# Designing a minibinder against an RNA-binding S4 domain protein

The target was an RNA-binding S4 domain-containing protein from a Rhodobiaceae bacterium.

Target sequence: MLTTTDALAETISAQRVDLWLWHARFAPTRTRASAFVREGRVRINKVKAKRASALVRIGDVITFASPRDVRVIRVEAISDRRLGAPAAAELYTEVGESIPQHN

Starting binder sequence: SLRSALSKLYKKIDLKQVIIAIVKAAAGGSKEMKKKVERDIRKMSESEFINLVIKNAKKIYAPAKIFVKTGSLKAYREDLILLTKAIKAGQ

Every structure and binding effect described here was computed, and none was measured.

## Binder helix 4 and its neighbors

We began with two binder mutations, I to Y at position 22 in helix 2 and L to A at position 52 in helix 4, and predicted binding worsened. Neither this variant nor the starting design could be placed reliably on the target, so contacts offered no explanation.

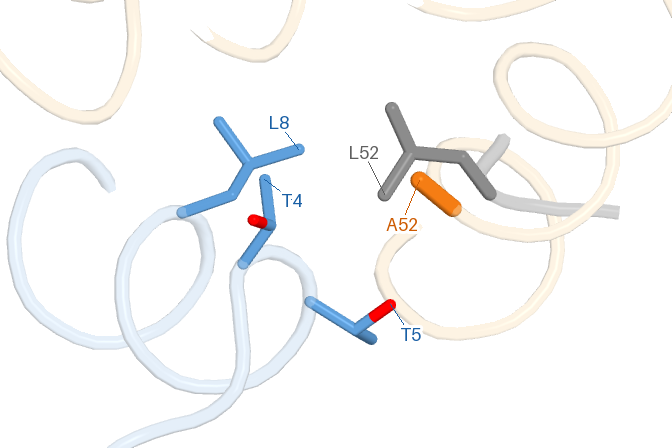
L to A at binder position 52 near target T4, T5 and L8, with the old side chain gray, the new one orange and target residues blue. In every panel, a dashed line is a polar contact in that particular model; the discussion ignores those that don't recur across predictions.

Our calculations indicated that K to Y at position 59, in helix 4, favored complex formation. A credible pose now emerged, with Y59 lying against target A9, I12, S13 and I58. This largely nonpolar patch plausibly suited an uncharged side chain better than lysine. The variant became the best design so far.

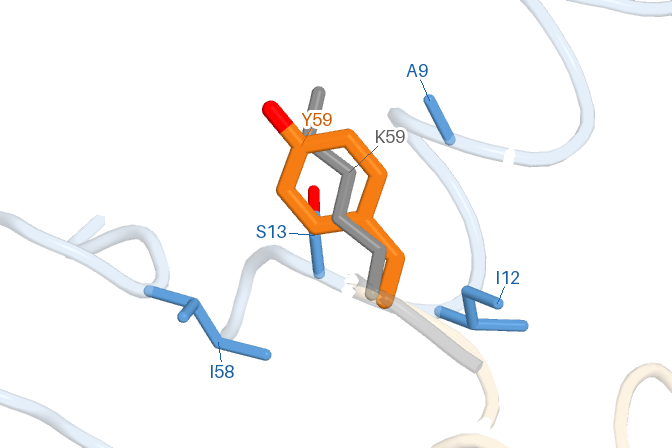
K to Y at binder position 59, with target A9, I12, S13 and I58.

Introduced together, K to Q at position 36 in helix 3 and N to R at position 56 in helix 4 compromised the predicted affinity. K36 had only grazed target L2 and T4, whereas N56 had touched target L8 and hydrogen-bonded to the backbone of A9. With both replaced, the pose became uncertain again. Arginine may have been too long for the asparagine's site, but neither mutation was tested alone.

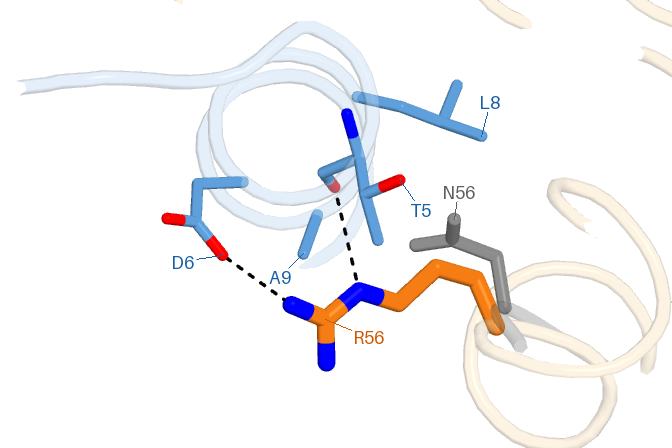
N to R at binder position 56, with target T5, D6, L8 and A9.

The variant with K to R at position 36 and P to Q at position 63 was predicted to engage the target far more strongly than the best design so far. R36 hydrogen-bonded to the backbone of target L2. In helix 4, P63 had just brushed target I78, while Q63 met I12, I58 and I78 and hydrogen-bonded to the I78 backbone. Removing proline may also have steadied the helix. Binder A62 lost contact with target A77, but both mutations were carried forward, their separate contributions unknown.

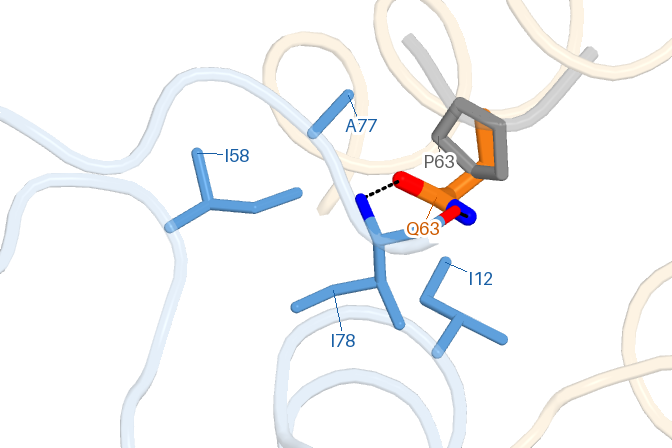
P to Q at binder position 63, with target I12, I58, A77 and I78.

Next came Y to I at position 59 with Q to T at position 63, and modelled binding weakened. I59 kept the tyrosine's partners, but the shorter T63 hardly reached target I12 and I58 and lost the bond to I78. Binder N56 also let go of target A9. Both new residues branch close to the backbone, which helices tend to disfavor, so either could have contributed.

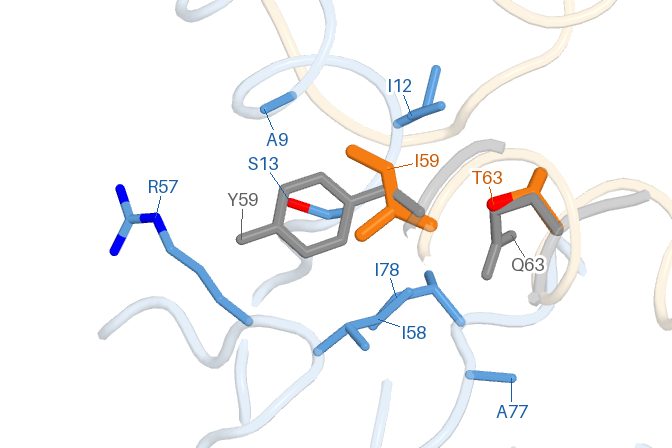
Y to I at binder position 59 and Q to T at 63, with target A9, I12, S13, I58 and I78.

## Binder helices 2 and 4

In the calculations, A to S at position 26 and I to F at position 66 greatly favored the complex. I66 had touched target A77 and L91, and the larger F66 added S79, L83 and E90, suggesting that its ring filled a roomy, partly hydrophobic site. At position 26, in helix 2, serine kept the contact with target I12 but gave up T11. Elsewhere, binder I19, M33 and T70 gained contacts, while A27 and Q63 lost some. This pair joined the best design so far.

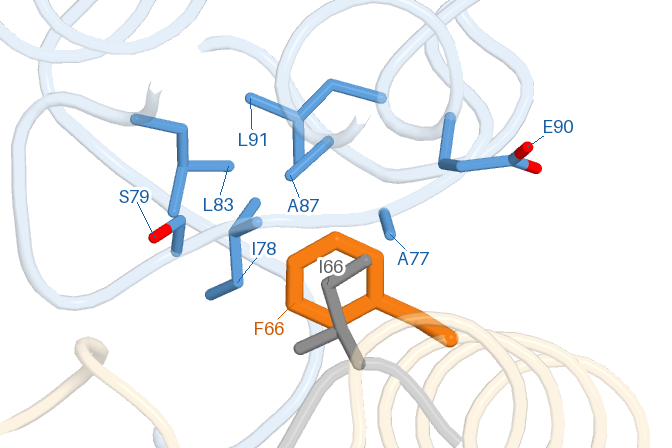
I to F at binder position 66, with target A77, S79, L83, E90 and L91.

With I to Q at position 22 and S to R at position 26, the computed affinity fell. Position 22 remained at the fringe of target I12. R26 left I12, rested against target T11 and I78, and hydrogen-bonded to the backbones of T11 and A14. However, binder G28 lost its backbone hydrogen bond with T11. The bulky arginine may have disturbed a close backbone approach, although the contacts did not settle the cause.

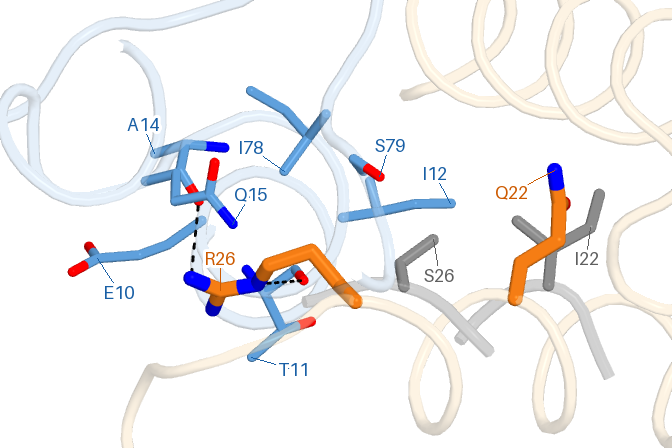
S to R at binder position 26 and I to Q at 22, with target T11, I12, A14 and I78.

## Binder helix 3

The variant combining M to K at position 33 and D to M at position 40 bound far less strongly in the model. M33 had spread across target L2, A7, E10 and T11. K33 formed a salt bridge with E10 but abandoned L2 and A7, while M40 stayed against target T4 without the aspartate's hydrogen bond. Binder I19, K34 and N56 also lost interactions. The new salt bridge apparently could not repay these losses.

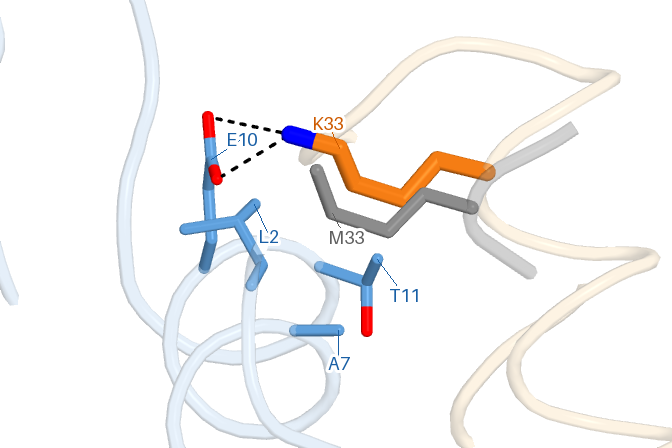
M to K at binder position 33, with target L2, A7, E10 and T11.

For R to V at position 36 with D to R at position 40, predicted binding held about level. V36 had no lasting contact with the target, but R40 took over the old arginine's contact with target M1 and its hydrogen bond to the L2 backbone, while still bonding to T4. An arginine one helical turn away seemed able to do the same job. With no gain, the pair was not kept.

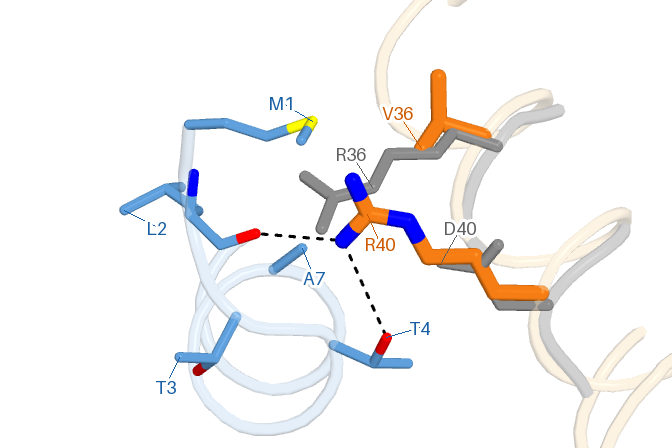
D to R at binder position 40 and R to V at 36, with target M1, L2 and T4.

Our calculations indicated that V to N at position 37 strongly disfavored the complex. V37 had nestled against target A7 and L8. N37 hydrogen-bonded to target T11 but left L8, and binder I19, M33 and N56 lost interactions along the same target helix. This lone mutation suggested that a nonpolar side chain here was worth more than an added hydrogen bond.

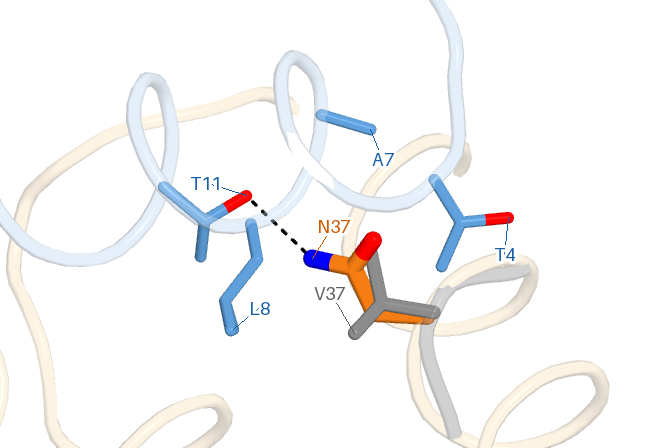
V to N at binder position 37, with target A7, L8 and T11.

## Along binder helix 4

Introduced into the binder, Y to F at position 59 roughly conserved the predicted affinity. F59 covered target A9, I12, S13 and I58 just as Y59 had, so the hydroxyl appeared dispensable. The best design so far kept its tyrosine.

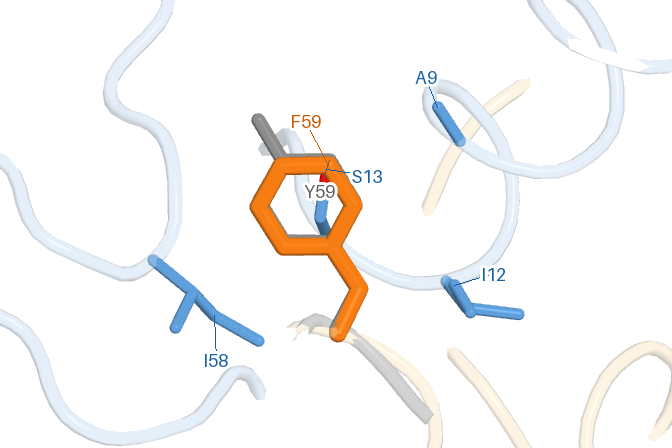
Y to F at binder position 59, with target A9, I12, S13 and I58.

The variant with F to A at position 66 was expected to bind far more weakly than the best design so far. The ring had spanned target A77, S79, L83, E90 and L91, whereas alanine only skimmed A77. Because this mutation came alone, it isolated the importance of F66, most likely for filling that site.

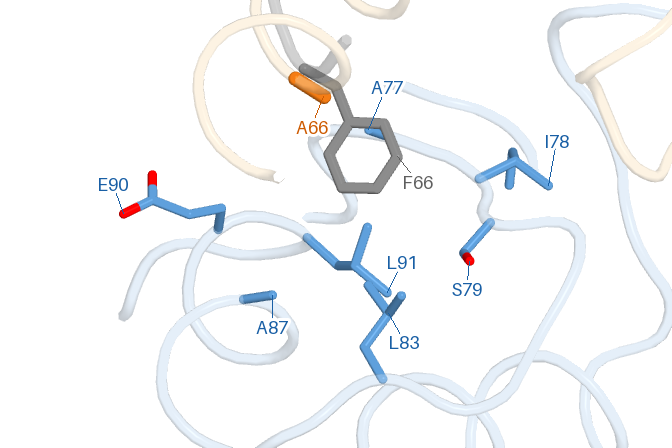
F to A at binder position 66, with target A77, S79, L83, E90 and L91.

We then came to Q to N at position 63 with F to I at position 66, and computed binding worsened sharply. The shorter N63 hydrogen-bonded to the backbone of target I12 instead of I78 and lost its packing against I12 and I58. I66 no longer reached target L83 or E90, and binder G28 lost its backbone bond with target T11. Reduced reach at both positions probably mattered, in unknown proportions.

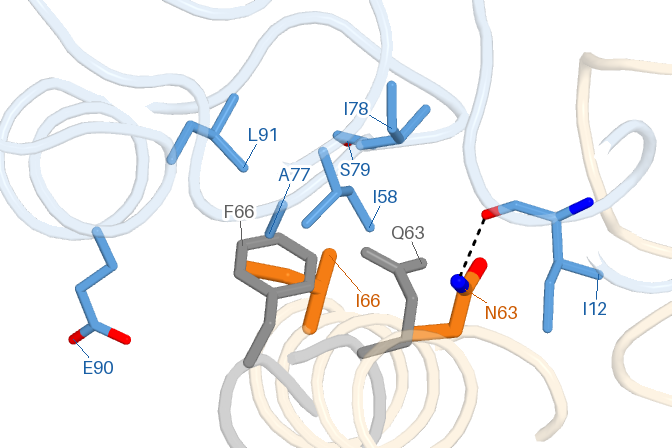
F to I at binder position 66 and Q to N at 63, with target I12, I58, I78, E90 and L91.

According to the calculations, Y to L at position 59 with K to Q at position 69 heavily disfavored complex formation. L59 retained the tyrosine's partners, but neutral Q69 could not reproduce the lysine's salt bridge with target E90. Binder N56 also parted from target A9, and T70 from target A87. The lost charge pair was a plausible cause, though a poorer fit of leucine could not be excluded.

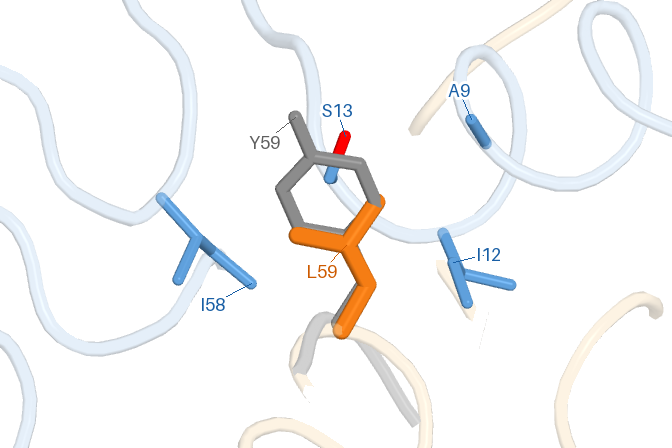
Y to L at binder position 59, with target A9, I12, S13 and I58.

## Binder loop position 27 and the helices along the interface

Changing A to G at position 27, in the loop after helix 2, improved the predicted affinity. A27 had leaned on target D80, whereas G27 hydrogen-bonded through its backbone to target Q15. Binder I22 settled against target I12, and V23 against T11 and I12. Glycine's small size and flexibility may have let helix 2 seat more closely. The mutation was carried forward.

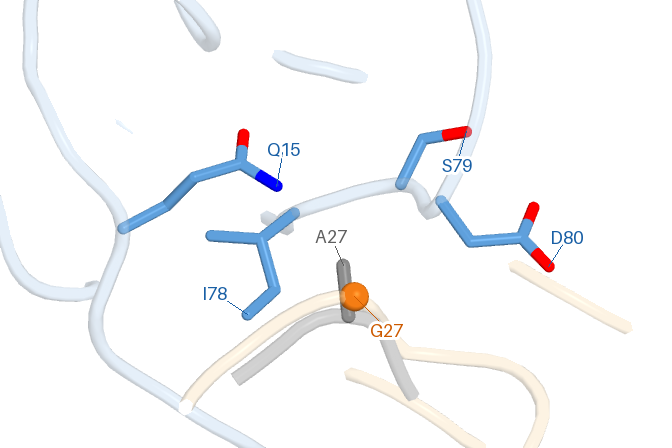
A to G at binder position 27, with target Q15 and D80.

The variant with Y to Q at position 59 engaged the modelled target about as strongly as the best design so far. Q59 kept target I12 and S13 but gave up A9, R57 and I58, while binder I60 picked up I12. That may have compensated, and an aromatic ring was evidently not essential in this design. Y59 stayed.

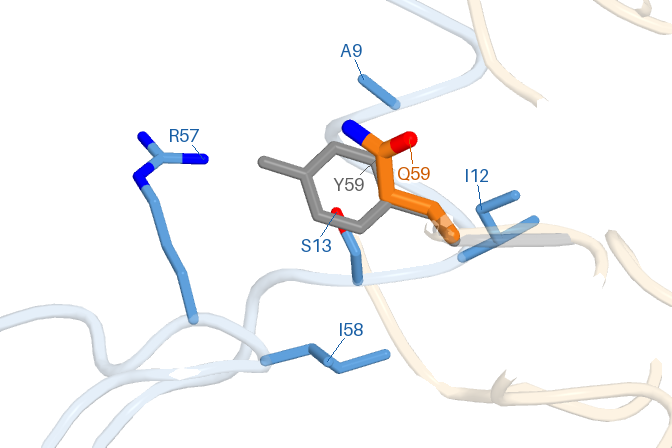
Y to Q at binder position 59, with target A9, I12, S13, R57 and I58.

With K to L at position 55, in helix 4, predicted binding was essentially unchanged. Both side chains rested against target T5, suggesting that a stretch of hydrocarbon sufficed and that the charge mattered little. K55 was retained.

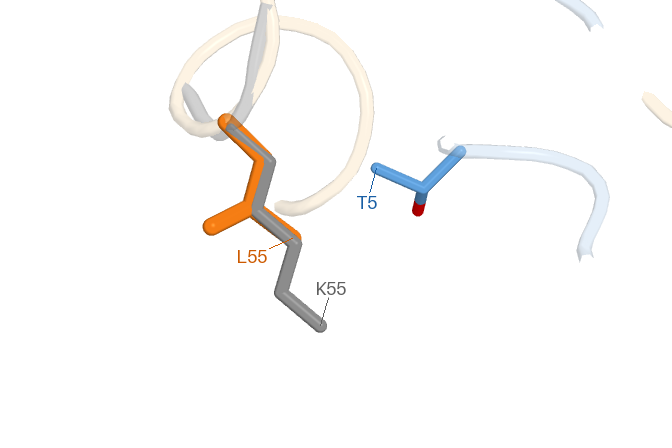
K to L at binder position 55, with target T5.

Our calculations indicated that V to Y at position 23 with L to V at position 52 greatly disfavored the complex. V23 had fitted against target T11 and I12, but Y23 met L8 instead. L52 had covered target T4, T5 and L8, while V52 scarcely reached L8. Binder S26 also lost its backbone bond with target S79, and binder I19 and K34 lost contacts. Too much bulk at one site and too little at the other may together have spoiled the fit.

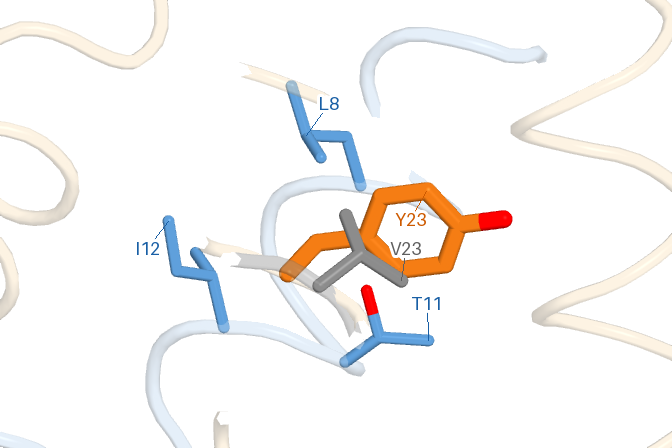
V to Y at binder position 23, with target L8, T11 and I12.

## The interface as a whole

The best design overall carried A to S at position 26, A to G at 27, K to R at 36, K to Y at 59, P to Q at 63 and I to F at 66. It had a confidently modelled interface and was predicted to bind far better than the start.

Final binder sequence: SLRSALSKLYKKIDLKQVIIAIVKASGGGSKEMKKRVERDIRKMSESEFINLVIKNAKYIYAQAKFFVKTGSLKAYREDLILLTKAIKAGQ

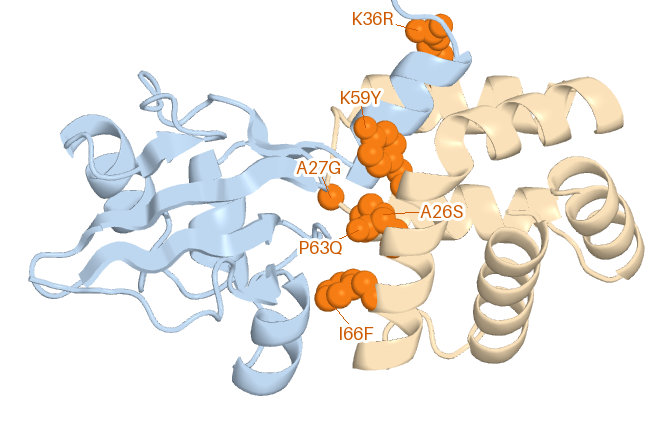
The final complex, with the target pale blue, the binder pale orange and side chains that differ from the start shown as orange spheres.

The predictions favored covering the target's N-terminal helix, especially A7, L8, T11 and I12, with well-fitted nonpolar side chains. Binder V37 was the clearest case, accompanied by V23, M33 and L52, which were changed only in pairs. At the site around target A77, L83 and L91, they favored a large hydrophobic residue, F66.

Around this packing, the favored designs bonded to the target's backbone: N56 to T5 and A9, Q63 to I78, and an arginine at 36 or 40 to L2. They also paired K69 with target E90 and kept small residues at 26 through 28, with glycine at 27, so that the binder's own backbone could bond to target T11, Q15 and S79. Position 59 accepted Y, F or Q, and position 55 accepted K or L.

The predictions argued against shrinking F66 or putting a polar residue like asparagine at 37. Less certainly, they discouraged shortening residues 52 and 63, adding bulk at 23, 26 or 56, and removing the charge at 69. Above all, a new hydrogen bond or salt bridge did not improve predicted binding when it came at the expense of nonpolar packing along the target's first helix.